The starting design is a 64-residue minibinder that rests its third helix against nicotinamidase from Malassezia.

Target sequence: MTPTVPSGPGVALVIVDVQNDFINGTLTVPGGQDIIPSVKHLVNEFPCSCIVATKDFHPPNHASFASTHGLAPFQLHTIPHPYDPRASLSQMLWPDHCVQGTRGAEIHDDIQAALDMREKAGTPVSYVLKGTDARVDSYSAFACADYLQFTNMASILHRAHIHTVVVCGLATDYCVRATAVDAAKFGFRTYVLQDCIRGVDPSTTAEAEQVMSWYQVSLCT

Starting design: MNKKELIEILREILKENPELLSKDERKRFERVIEKLEKRGFKLKSDREMQKMVRIALQIVLIER

Structure prediction before any mutation:
């Protein structure tokens, strides 16, 4: 039996990367379009103190793009560390996606409209951009790889007096996992809505659910 | 991670910024480290220890 999802004061709804490139664009997540009605319902109706929508938001030639390295996507590659010339990072290479200024980087139109209406109705809505430094990727909305850089995510939540986050979006095995795990590490009670997430690959999706449970993230419906 | 190792990591970070954390904030940093360990943060390498320290410092600084 899954736990009841907390709502109301002190709760933030976190919408992870519900962007065109992940729904029907260059890095389409299998079944990703199927979450749109449920995510829209959450944005419209879920009782919470604030909503945070996160966006992958890469410059051209980002280090996560296979094209940047002249390689095929969907393989691990060693890239330079952004600060230490003697060190390196392991980076999964992706198709070009969520490039700044493109349609692919925009939040899905129905979700964006719901966010705008919810904000007009009085609920604070914030946007957190991630992966904006060309040298290093950020699956987590809190921080880049190895926690070398932090976004304003934790500050937004702290200033809003949030104690609990409820997470949905794309993809279960990457940005959702990383964001939920980091929310738990930052001390928030963390819930992930299983009906409102979809993964890139079944094996990494199963692994992500195990890792999230290890960090005391509640997977619920 | 034991307390001796935590103190050494904190000292190295504070060399460049000796007033970064107050005495009370250093105690809170230690508590944050303990909470991260209880929540399953894996301390299998120097790299994992550095990640934990970076998160713990960020938590302490944000709560100011």
């Amino acid at each position: 039996m899954t736990p009841t999802v907390p709502s109301g004061p002190g709760v933030a709804l976190v919408i992870v990367d519900v962007q065109n490139d992940f729904i029907n664009g260059t890095l389409t997540v299998p079944g990703g379009q199927d979450i749109i009605p449920s995510v829209k319902h959450l944005v419209n109706e879920f009782p919470c103190s604030c909503i945070v929508a996160t966006k992958d938001f890469h410059p051209p030639n980002h280090a996560s793009f296979a094209s940047t390295h002249g390689l095929a996507p969907f393989q691990l590659h060693t890239i330079p560390h952004p600060y230490d010339p003697r060190a390196s990072l392991s980076q999964m290479l992706w198709p070009d996606h969520c490039v700044q200024g493109t349609r692919g980087a925009e939040i899905h139109d129905d979700i964006q409209a719901a966010l705008d209406m919810r904000e007009k109705a009085g609920t604070p809505v914030s946007y957190v951009l991630k992966g904006t430094d060309a040298r290093v990727d950020s699956y987590s909305a809190f921080a880049c790889a190895d926690y070398l850089q932090f976004t304003n995510m934790a500050s937004i939540l702290h200033r809003a007096h949030i104690h609990t986050v409820v997470v949905c979006g794309l993809a279960t095995d990457y940005c959702v996992r990383a964001t939920a795990v980091d929310a738990a590490k930052f001390g928030f009670r963390t819930y992930v809505l299983q009906d409102c997430i979809r993964g890139v690959d079944p094996s990494t999706t199963a692994e992500a659910e195990q890792v999230m449970s290890w960090y005391q993230v509640s997977l619920c419906t | 991670m034991n307390k001796k190792e935590l103190i050494e990591i904190l000292r190295e970070i504070l060399k460049e910024n000796p007033e970064l954390l107050s005495k009370d904030e250093r105690k809170r940093f230690e508590r944050v480290i303990e909470k991260l360990e209880k929540r399953g943060f894996k301390l299998k390498s120097d790299r994992e220890m550095q990640k934990m320290v970076r998160i713990a410092l960020q938590i302490v600084l944000i709560e100011r």

Every structure here is computed, and every binding outcome is inferred from those models rather than measured.

Along that helix, binder residues K51, R54, I55, Q58 and I59 cover an aromatic patch formed by the target's Y147, F150 and F186, while R47 and K51 make salt bridges to target D146. Just past the helix, binder I62 and E63 reach target H158. On the other flank, binder L36 and F41 lie against target K185, and R39 and G40 hydrogen-bond to target A184 and W214.

Trial 1 makes the substitution R31F in the binder's second helix, and it is predicted to be strongly harmful. The arginine has no steady target contact, and the phenylalanine variant yields no reliable pose. Exposing a greasy ring may be costly, but the contacts do not explain the loss. The start remains the working design.

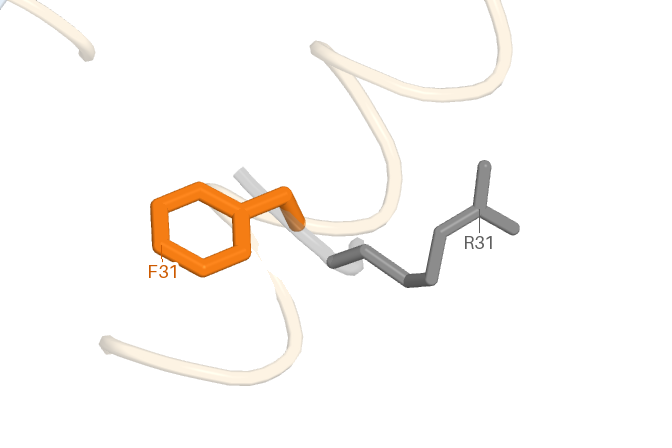
R31F, with the old side chain gray and the new one orange; target residues, blue in these close-ups, are too distant to be drawn. Throughout, dashed lines are the polar contacts of just the one model drawn; a bond that most other predictions lack is treated as absent in the text.

Trial 2 pairs R28S with K42P and is predicted to be beneficial. Position 28, in the second helix, stays clear of the target. In the following loop, K42 only grazes target W214 and Y215, whereas proline packs against both, plausibly because its compact ring suits aromatic faces. Binder R39 shifts its hydrogen bonding from target A184 to F188 and Q216, while L36 and G40 lose their earlier contacts. Neither substitution is isolated, and both enter the working design.

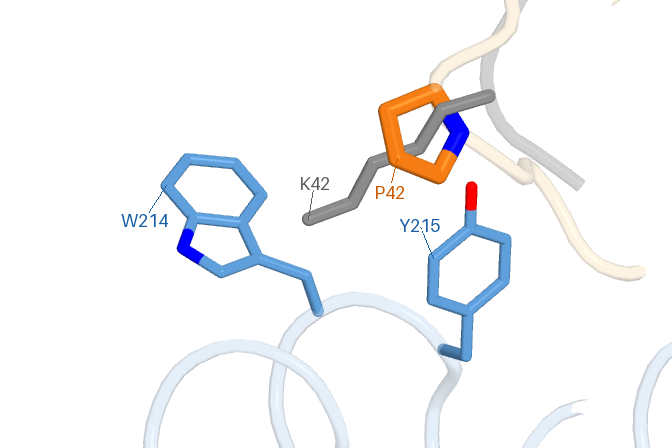
K42P beside target W214 and Y215.

In trial 3, L36N and R47W are predicted to be highly deleterious. Binder L36 sits at the fringe of target K185, F186 and G187, and R47 pairs with target D146. No dependable pose emerges. Tryptophan cannot keep the salt bridge, and asparagine is a poor helix former, so either could be responsible. Both are dropped.

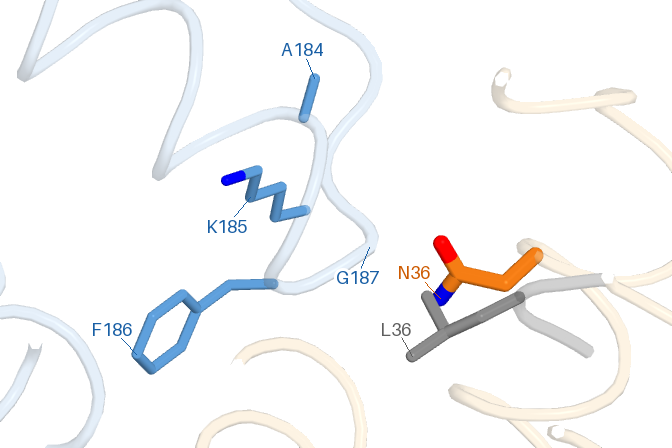
L36N near target A184, K185, F186 and G187.

Trial 4 combines D24S, R31F and Q58Y, a set predicted to be helpful. The pose shifts, bringing the second helix onto the target. Previously out of contact, position 24 now hydrogen-bonds to target H158 and position 31 packs on target G187. Binder E25 also meets H158, while R39 loses its hydrogen bonds. In the third helix, Y58 keeps the glutamine's packing on target F150 and F186 and adds a hydrogen bond to the backbone of T151, a natural double role for an aromatic ring with a hydroxyl. All three are kept and share the credit. Given trial 1, the value of F31 appears to depend on the surrounding sequence.

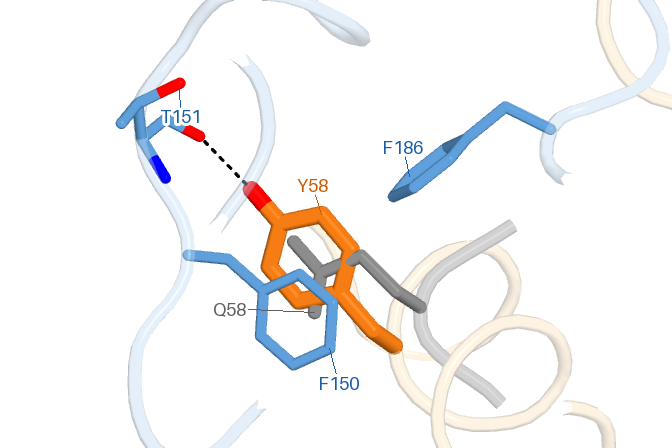
Q58Y with target F150, T151 and F186.

Trial 5 tests I62Q alone, and the change is predicted to be beneficial. By now I62, near the binder's C-terminus, has no steady target contact, and glutamine merely brushes target S155. Binder S28 takes over from S24 in hydrogen-bonding to target H158. A polar side chain may suit this edge better than an unused hydrophobic one, though the contacts say little. Q62 joins the working design.

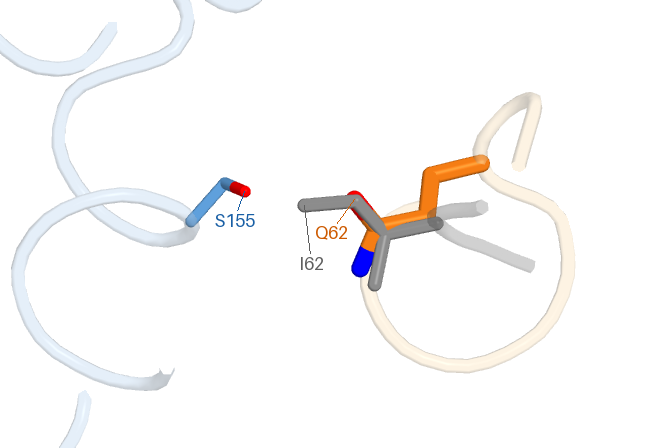
I62Q next to target S155.

For trial 6, E25T with E48I, the prediction is severely harmful. Binder E25 packs on target H158, and E48, in the third helix, forms a salt bridge with target K185. The variant cannot be placed with confidence. Both substitutions remove a negative charge and put a β-branched residue into a helix, which may disturb the fold as well as the interface. Neither is kept.

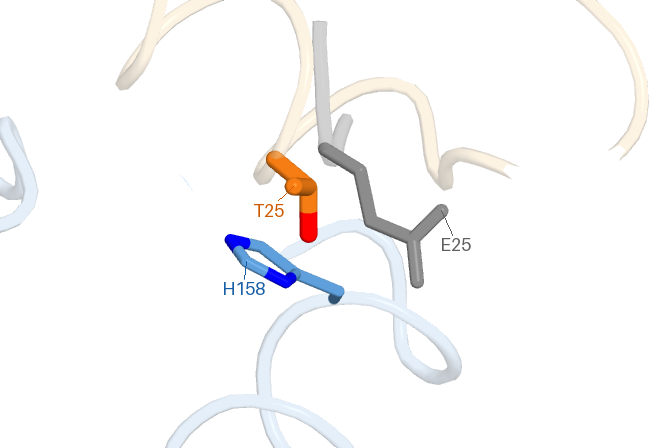
E25T by target H158.

Trial 7 introduces K44P in the loop before the third helix and is predicted to be very deleterious. Neither side chain makes steady contact, yet the pose moves: binder S28 loses its hydrogen bonds to target H158 and F186, and F31 comes off target K185. Proline may force the loop into a shape that misaligns the helices. K44 stays.

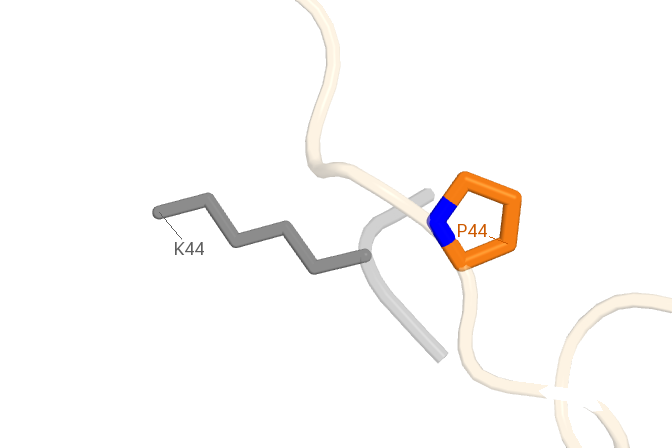
K44P, with no target residue near enough to show.

The substitutions in trial 8, P42F, K51R and Y58L, are together predicted to be strongly harmful. They alter three contacts at once: P42 on target W214 and Y215, K51 on target Y147, and Y58 on target F150 and F186. Leucine also lacks the hydroxyl available for bonding to T151. With no trustworthy pose, the cause cannot be narrowed down, and the working design stands.

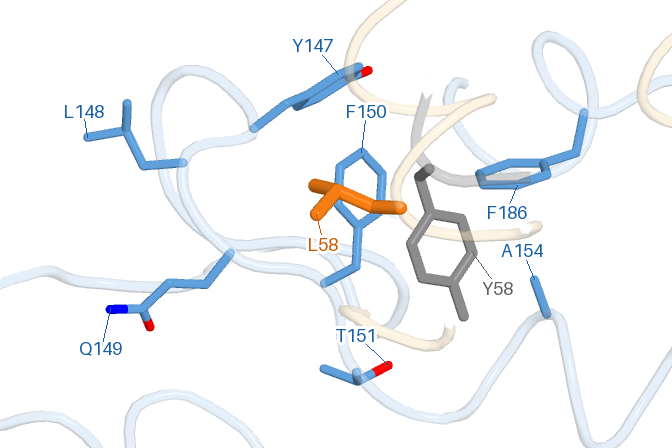
Y58L among target residues including Y147, F150, T151 and F186.

Trial 9 makes P42M and Q62N, which are predicted to be deleterious. Methionine packs on target W214 and gains a backbone hydrogen bond to it, but gives up Y215. Asparagine skims target S155 much as glutamine does. Binder S28 moves from target H158 and F186 to G187, S24 bonds to H158, and F31 leaves K185. Losing proline's rigidity and its contact with both rings is a plausible cause, though unproven. The pair is discarded.

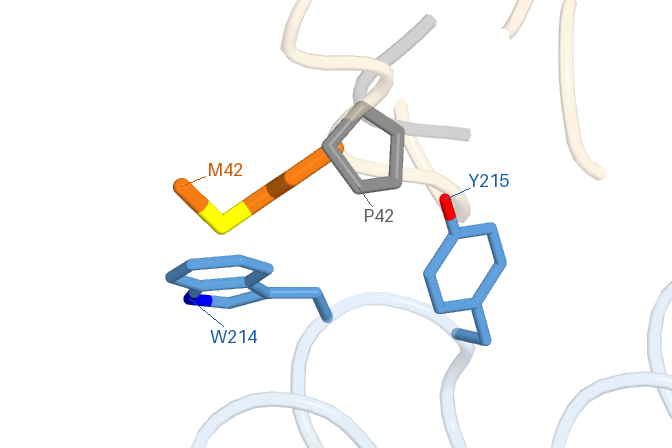
P42M beside target W214 and Y215.

K27D and E48D, in trial 10, are predicted to be neutral. Position 27, in the second helix, stays off the target, and the shorter D48 no longer reaches target K185. That salt bridge therefore looks dispensable here. Binder S24, S28 and F31 rearrange as in trial 9, suggesting that those shifts alone do not explain the earlier losses. The working design is unchanged.

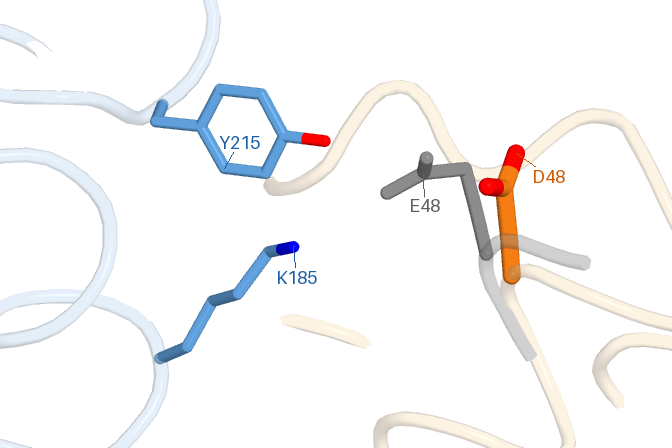
E48D near target K185 and Y215.

Trial 11 brings together K35W, E48D and K51P and is predicted to be severely deleterious. Binder K35 lightly touches target Q216, E48 pairs with K185, and K51 lies on Y147; the variant has no credible pose. Since D48 is tolerated in trial 10, suspicion falls on proline breaking the third helix, although the bulky tryptophan may contribute. None is retained.

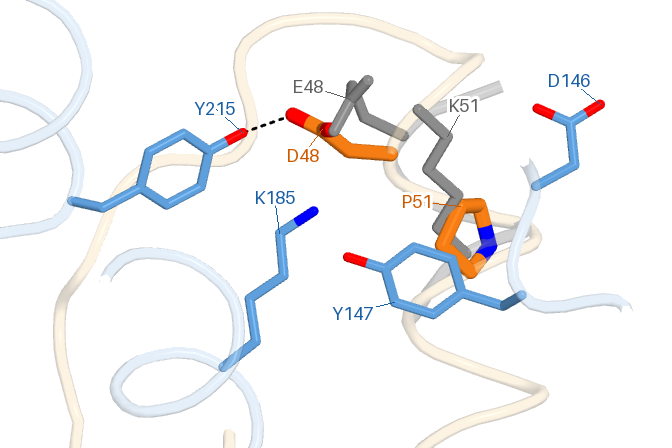
K51P and E48D with target D146, Y147, K185 and Y215.

A large harmful effect is predicted for trial 12, which makes V32I, F41L and R47K. In the second helix, I32 grazes target K185 just as valine does. Binder F41 nestles among target A184, K185, Y215 and Q216, but leucine holds none of these contacts, and K47 keeps only slight contact with target D146. The missing phenyl ring seems the likeliest cause, though it is not tested alone. All three are set aside.

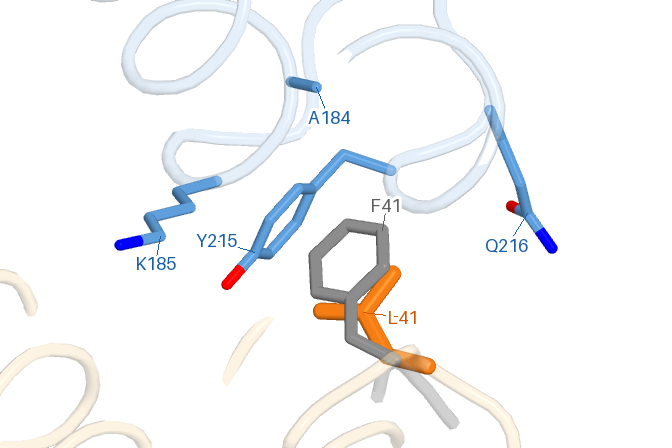
F41L with target A184, K185, Y215 and Q216.

Trial 13, with K27E, V32I and E63D, is predicted to be harmful. Positions 27 and 63 remain out of contact, while I32 now packs on target K185, F186 and G187. Binder F31 moves from target K185 to F188, S28 trades F186 for G187, and I55 loses F150. The larger isoleucine may wedge the interface apart despite its own added contacts. These substitutions are not kept.

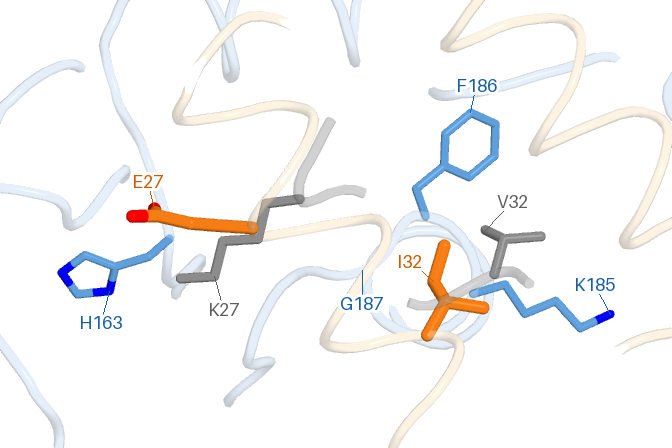
V32I and K27E near target H163, K185, F186 and G187.

On its own in trial 14, E63D is predicted to be harmless. Neither acid holds a contact from the binder's tail, so the loss in trial 13 more likely comes from K27E or V32I. With no gain, E63 stays.

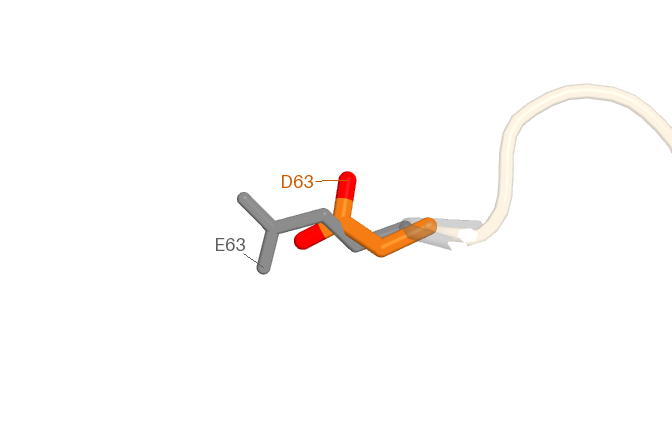
E63D, with no target residue close enough to draw.

Trial 15 isolates R47K, and its predicted effect is neutral. Lysine preserves the salt bridge to target D146, so either positive side chain seems to serve. This points to F41L or V32I as the problem in trial 12. The working design keeps R47.

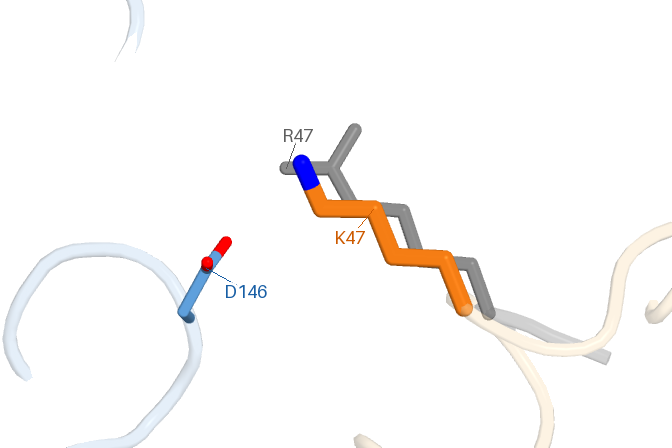
R47K facing target D146.

The best design overall is the one from trial 5, carrying D24S, R28S, R31F, K42P, Q58Y and I62Q. Its interface is confidently modelled, and it is predicted to be a large improvement on the start.

Final design: MNKKELIEILREILKENPELLSKSERKSFEFVIEKLEKRGFPLKSDREMQKMVRIALYIVLQER

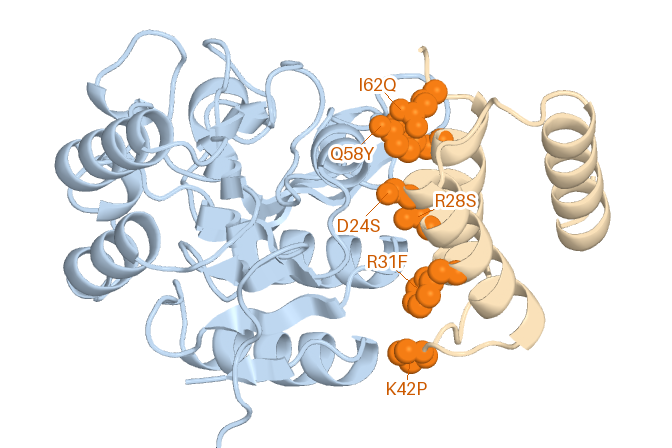
The final complex, with the target pale blue, the binder pale orange and the side chains that differ from the start as orange spheres.

The predictions favor a binder that covers the target's Y147, F150 and F186 with an unbroken helix: long side chains at binder positions 51 and 54, aliphatic ones at 55 and 59, and tyrosine at 58 to reach the T151 backbone. Alongside, they favor phenylalanines at 31 and 41 around target K185, and proline at 42 against target W214 and Y215. Serines at 24 and 28 and glutamate at 25 meet target H158, and position 47 suits arginine or lysine opposite target D146. Glutamine is preferred to isoleucine at 62, while the salt bridge from 48 and the choice of acid at 63 appear to matter little.

The models argue against proline at 44. They also caution against proline within the third helix, extra bulk at 32, and replacing F41, P42 or Y58, although that evidence comes only from combined substitutions.